Client: How does a binder hold a site that mixes exposed hydrophobic side chains with acidic ones and bare backbone? My target is a periplasmic mercury ion-binding protein from Alphaproteobacteria.

The target sequence: MAAPQQARIEVSELFCPSCPLIAAQAVKSIDSVEIIEGDYDQDAETIVFLVSFDDAVTNAEEIADAPFEYGYPGRVLEMLTGS

The starting design, an 82-residue minibinder: SSEEELFEEAVEILQELVDRGDFEALQYLLRILQAEAPEEMKNKIRQLISAVYAAMKAGEEEYEEVVEAIKEMIEEVFAEQS

Computed backbone of the complex, before any changes:
């Protein structure tokens, strides 16, 4: 089993307390992606997902792009060295 | 003021459609409202439309949480814009 890649993905414009739930669905819609944890900042209207993924299937930019179609701007904050 | 009355009436209709599970009608009405909404509201309505799609695809474990999120979002988008 190859070690999964990890990245921190920031998703923004979460205007409501339940928006993190919907934003998570967008991220999980990408094959191989699993959400390890989320750091929701209600005042900033952002959540930072720590995700794992198979770099043979997807990449961090694709994961960050998925929320845009749901109405949530996303971007890659950092790539984590494989662990 | 007539915009405020329209949005208040829309909230009641949207919530009734959610309670009935009539997600096709809900999507249709949301797209009409999106077309007439100010630009800053359009993205919030897009997020709401996305939540409705999630409810339509949700398994039994996720459905109630997504439906509750939709109901909160309807209030946040339409009731708090007045």
């Amino acid at each position: 089993m190859a070690a999964p890649q990890q990245a921190r993905i920031e998703v923004s414009e979460l205007f409501c307390p339940s928006c993190p739930l919907i934003a998570a669905q967008a991220v999980k819609s990408i094959d191989s992606v699993e959400i390890i944890e989320g750091d929701y900042d209600q005042d900033a209207e952002t959540i930072v997902f720590l995700v794992s993924f198979d770099d043979a299937v997807t990449n961090a930019e694709e994961i960050a792009d998925a929320p845009f179609e749901y109405g949530y701007p996303g971007r890659v904050l950092e790539m984590l060295t494989g662990s | 003021s007539s915009e405020e009355e329209l949005f208040e009436e829309a909230v009641e209709i949207l919530q009734e459609l959610v309670d009935r599970g009539d997600f096709e009608a809900l999507q249709y009405l949301l797209r009409i409202l999106q077309a007439e909404a100010p630009e800053e509201m359009k993205n919030k309505i897009r997020q709401l439309i996305s939540a409705v799609y999630a409810a339509m695809k949700a398994g039994e474990e996720e459905y109630e949480e997504v439906v509750e999120a939709i109901k909160e979002m309807i209030e946040e988008v339409f009731a708090e814009q007045s």

Consultant: It has to cover the greasy patches without stranding polar groups. Every structure and outcome here is computed, not measured. All edits are to the binder, whose third and fourth helices face the target. Each trial is compared with the template, the best design so far.

Client: The first trial pairs E62R with E72I. E62 has no steady contact, while E72 hydrogen-bonds to target S18. Would this variant bind less well than the template?

Consultant: Yes, less well, by prediction, and its pose is uncertain. Isoleucine cannot form that hydrogen bond, but either edit could be responsible.

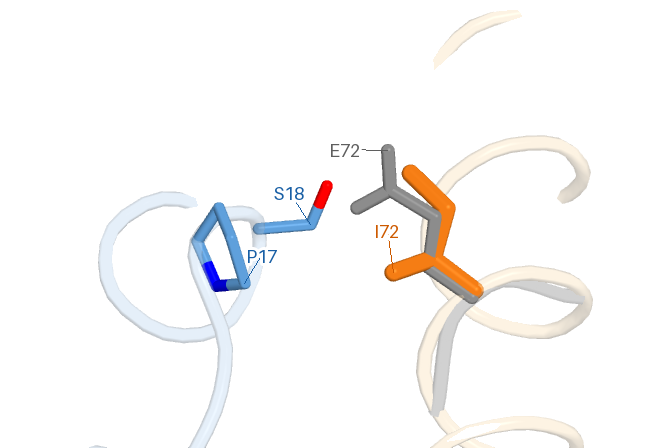
E72I laid onto the earlier pose near target P17 and S18, with the old side chain gray, the new one orange and target residues blue. The close-ups each come from a single predicted structure, whose polar contacts are dashed; the description keeps to bonds found in a majority of the models.

Client: Q47, in helix 3, lies against target F15, G71 and Y72, hydrogen-bonding to Y72 and the backbone of E13 and G71. Could Q47I cost some grip?

Consultant: Yes, the predicted grip loosens, and no reliable pose emerges. A short, branched hydrocarbon probably leaves those polar groups unsatisfied.

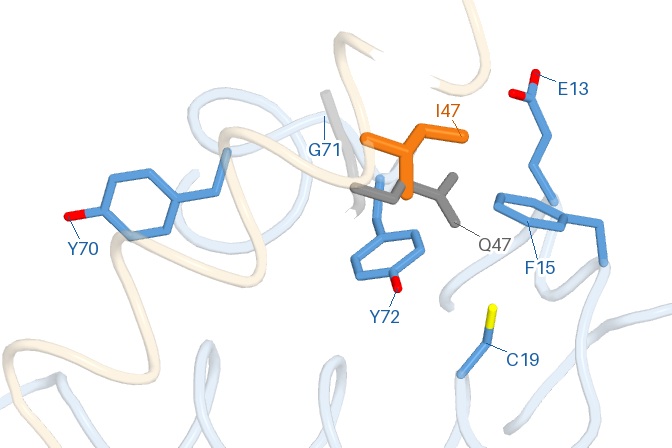
Q47I with target E13, F15, G71 and Y72.

Client: R46 rests on target G71. Does R46E leave the target bound more firmly?

Consultant: No, less firmly in the prediction, with no clear placement. Glutamate may be unwelcome near target E69, another acid.

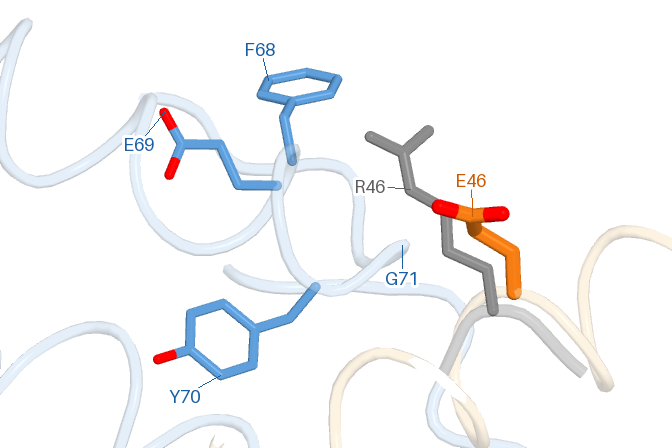
R46E beside target F68, E69, Y70 and G71.

Client: N43 hydrogen-bonds to target E13 and the backbone of G71, which it also leans on. Is N43H a stronger binder or a weaker one?

Consultant: A weaker one, as modelled, without a settled pose. Perhaps the rigid ring fits these loops less well than the amide.

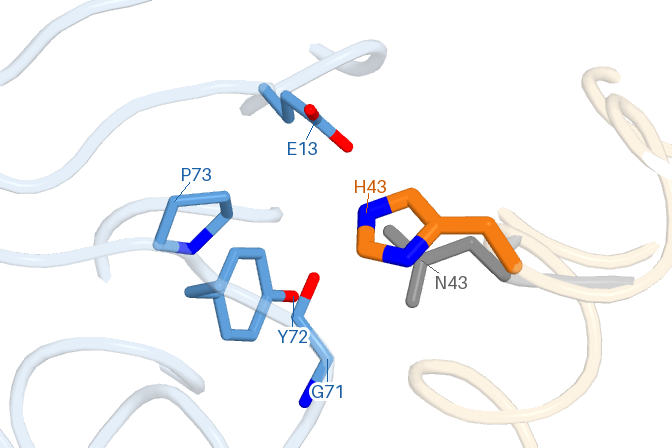
N43H laid onto the earlier pose near target E13 and G71.

Client: If N43Y and Q47N were made together, changing both residues that bond to target E13 and G71, would the binder lose grip?

Consultant: Yes, its grip is expected to loosen, and the docking is unclear. Asparagine may be too short at 47, or tyrosine too bulky at 43.

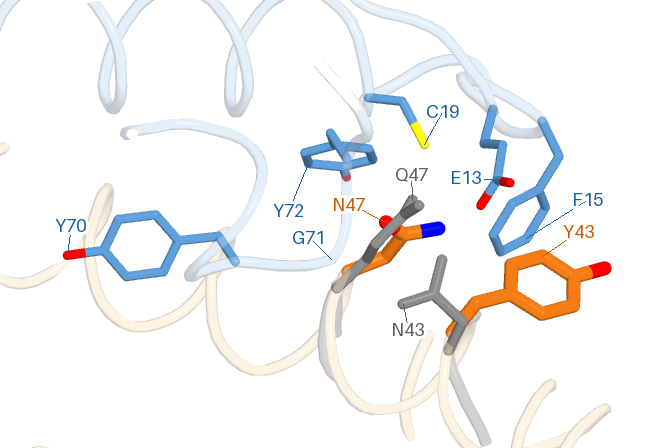
Q47N and N43Y with target E13, F15, G71 and Y72.

Client: K44 lies on target F15, and E62 has no steady partner. Would K44F with E62S bind less well?

Consultant: Yes, the prediction is weaker and the pose unreliable. An aromatic ring could suit F15 in principle, but this pair doesn't test it separately.

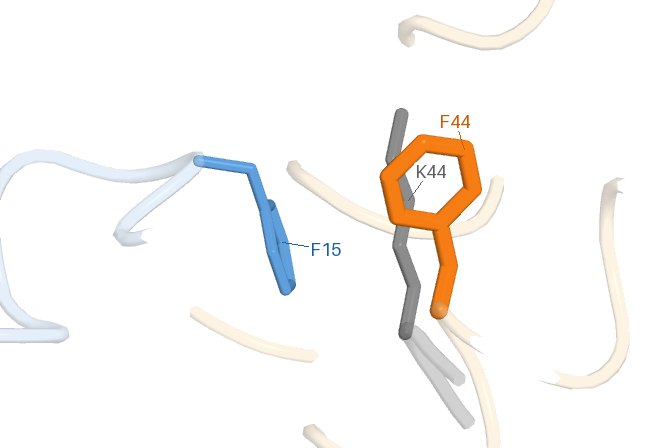
K44F laid onto the earlier pose beside target F15.

Client: R46 touches target G71, while S50 touches target Y70 and hydrogen-bonds to its backbone. Could R46Y with S50L cost grip?

Consultant: Yes, the computed grip loosens, with no dependable placement. Leucine may crowd Y70, though the tyrosine could share the blame.

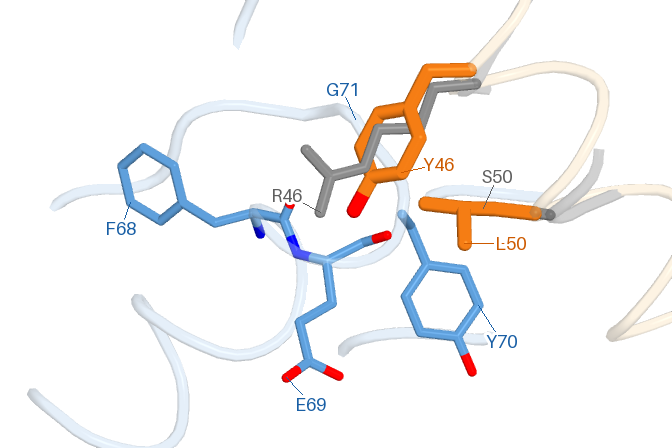
R46Y and S50L laid onto the earlier pose near target E69, Y70 and G71.

Client: Does E62K alone, at that helix 4 position without steady contacts, hold the target more firmly?

Consultant: No, less firmly by prediction, again without a clear pose. The contacts don't explain it. All three replacements of E62 remove a negative charge, which may matter, and could have contributed to the earlier paired losses.

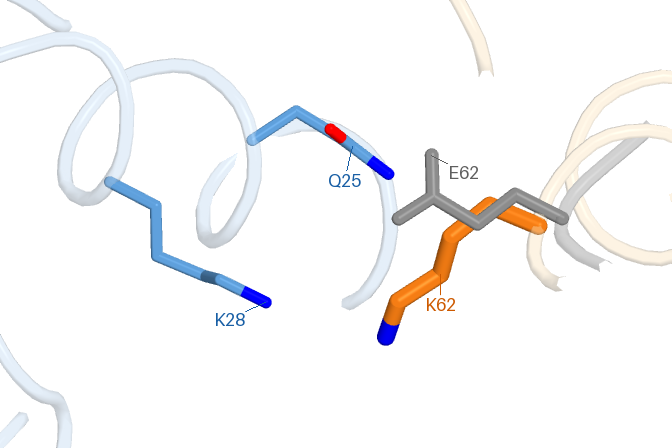
E62K near target Q25 and K28.

Client: N43S with K44I changes the neighbors touching target E13, G71 and F15. Stronger or weaker?

Consultant: Weaker, as predicted, and its position is unresolved. Both side chains get shorter and may fall short of their partners.

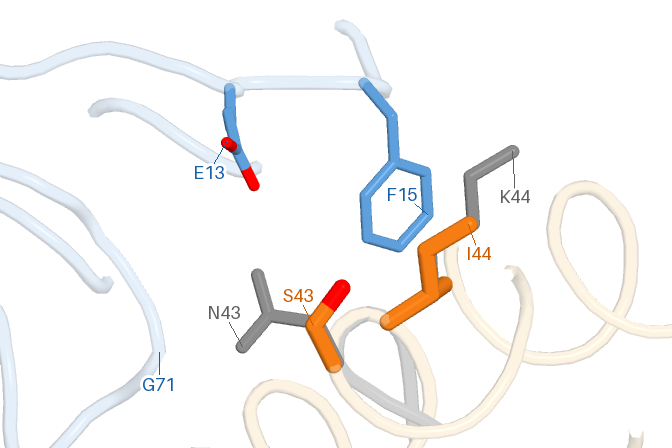
N43S and K44I laid onto the earlier pose near target E13, F15 and G71.

Client: R46 sits on target G71, and A54 touches nothing steadily. Would R46F with A54M lose grip?

Consultant: No, its predicted grip tightens, and it becomes the template. F46 spreads over target E69, Y70 and G71, while M54 reaches target I22, Q25 and Y70. Binder E62 now meets target Q25, and binder S50 loses its hydrogen bond. Covering more hydrophobic surface around Y70 probably helps, though neither edit is isolated.

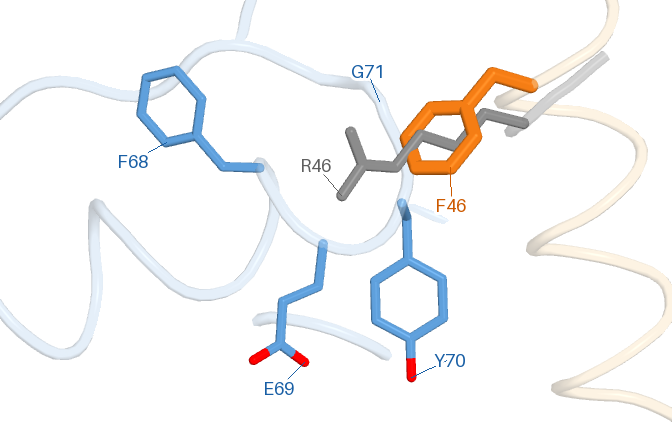
R46F beside target F68, E69, Y70 and G71.

Client: S50 still rests against target Y70, and V66 grazes target I22. Would S50G with V66L bind less well?

Consultant: No, it is predicted to bind better, so both edits are kept. G50 only brushes Y70, and L66 still grazes I22. M54 gains target A26, while binder E62 and A69 lose target Q25 and I22, respectively. Removing the serine may let helix 3 settle differently, but the contacts offer no clear explanation.

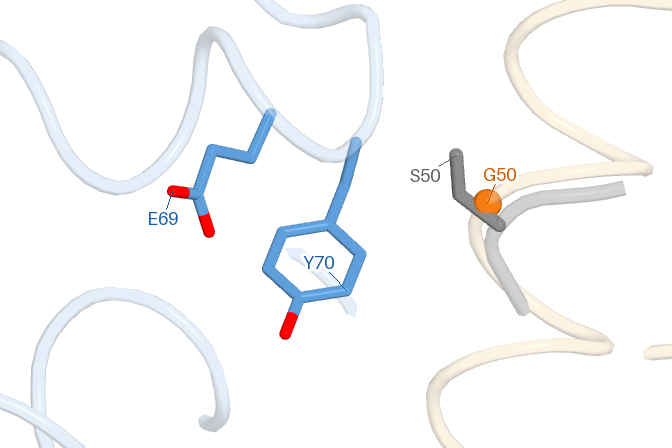
S50G near target E69 and Y70.

Client: Q47 still lies against target F15, G71 and Y72, bonding to the E13 and G71 backbone. Could Q47K cost grip?

Consultant: No, the modelled grip tightens, and K47 joins the template. It keeps that packing and the G71 backbone bond, and now lies against target E13, forming a salt bridge. Lysine seems to suit both needs, with a long hydrocarbon stem for the aromatic rings and a charged tip for the acid. Isoleucine and asparagine lack that reach.

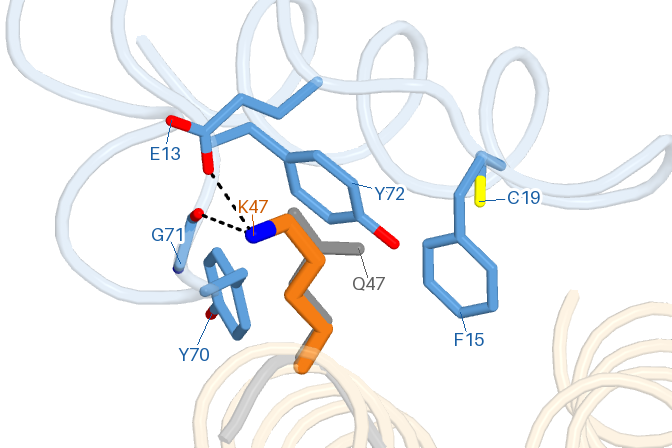
Q47K with target E13, F15, G71 and Y72.

Client: N43 now just hydrogen-bonds to target E13, and Y53 skims target E69 and Y70. Does N43R with Y53S bind more firmly?

Consultant: No, about as firmly in the prediction, so the template stays. Neither new residue makes a steady contact. The N43 hydrogen bond looks dispensable here, perhaps because K47 already engages E13.

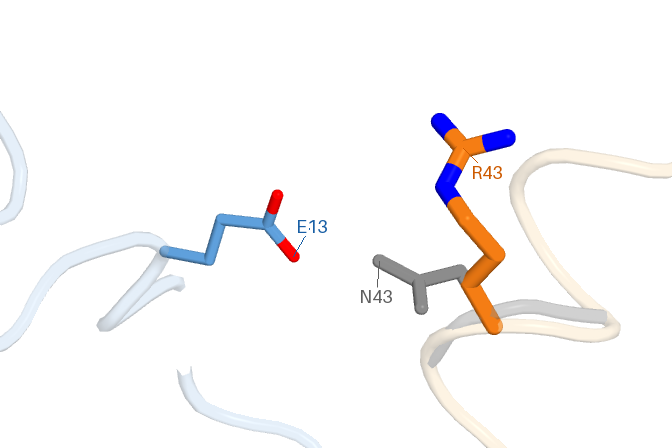
N43R near target E13.

Client: In helix 4, I70 has no steady contact, and E76 lies on target C16 and P17. Is I70V with E76S stronger or weaker?

Consultant: Stronger, as computed, and both edits carry forward. V70 stays off the target, and S76 only grazes target F15, C16 and P17. Binder E72 gains packing on target S18, while binder M73 leaves target F15. A small neutral residue may suit that uncharged loop better than glutamate, but the valine could also contribute.

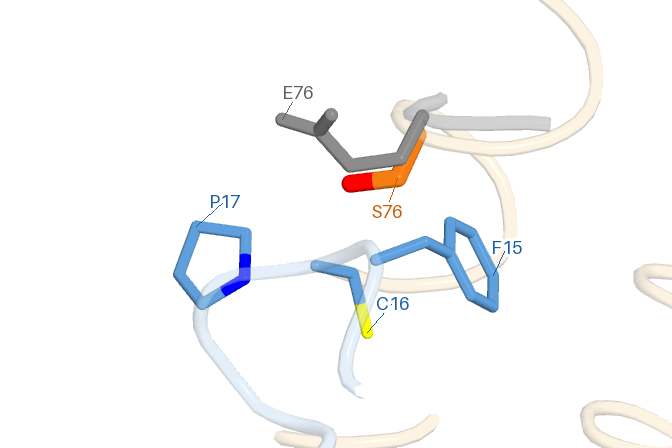
E76S beside target F15, C16 and P17.

Client: K47 makes its salt bridge, backbone bond and aromatic contacts, and A51 touches target I22. Would K47V with A51L lose grip?

Consultant: Yes, the predicted grip loosens sharply, with no trustworthy pose, so neither edit is kept. Valine cannot make lysine's polar bonds, which echoes Q47I. Leucine may also crowd I22.

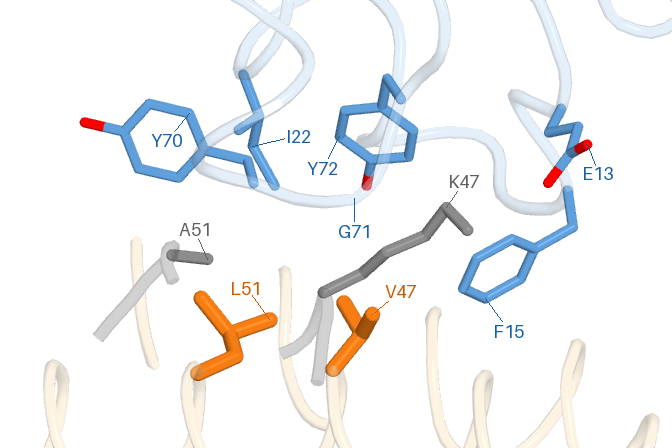
K47V and A51L with target E13, F15, I22, G71 and Y72.

Client: N43 bonds to target E13, and V77 rests on target F15. Would N43Y with V77D bind less well?

Consultant: Yes, far less well by prediction, with no settled placement, so the template stands. A carboxylate against the F15 ring is probably costly. However, N43Y also appeared in an earlier losing pair and may contribute.

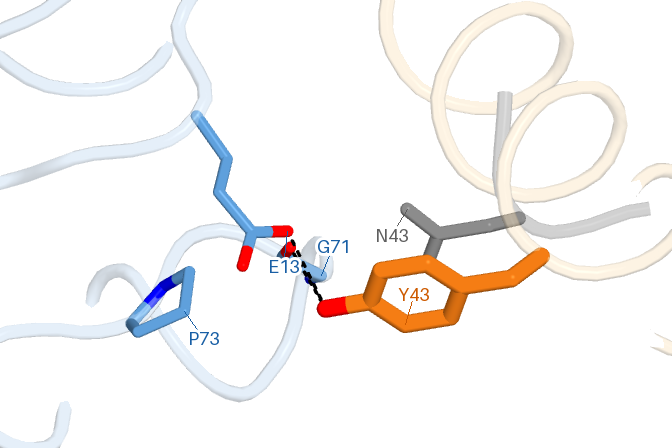
N43Y near target E13, G71 and P73.

Client: Which design is best overall?

Consultant: The one carrying R46F, Q47K, S50G, A54M, V66L, I70V and E76S. Its predicted binding is far better than the start's, and its modelled interface is confident.

Its sequence: SSEEELFEEAVEILQELVDRGDFEALQYLLRILQAEAPEEMKNKIFKLIGAVYMAMKAGEEEYEELVEAVKEMIESVFAEQS

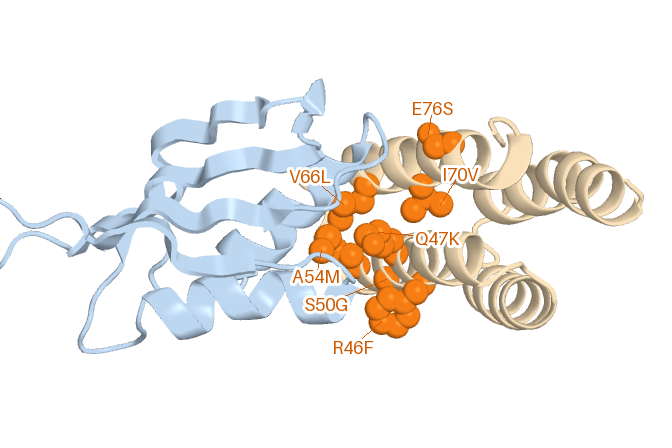
The whole final complex, target pale blue and binder pale orange, with side chains that differ from the start as orange spheres.

Client: So what does this target want from a binder?

Consultant: Most clearly, the predictions favor lysine at binder 47, lying across target F15 and Y72 to reach E13 and the G71 backbone. They also favor hydrophobic cover from F46 and M54 over target Y70, G71 and I22, with small residues at 50 and 76, though those gains all come from paired edits.

The best design also keeps binder K44 and V77 on target F15, A51 on I22, E65 on L21, M73 on C16, and E72 hydrogen-bonded to S18.

The predictions disfavor short or branched residues at 47, glutamate at 46, lysine at 62 and histidine at 43. With less certainty, avoid bulk at 50 and 51, tyrosine at 43 and an acid at 77.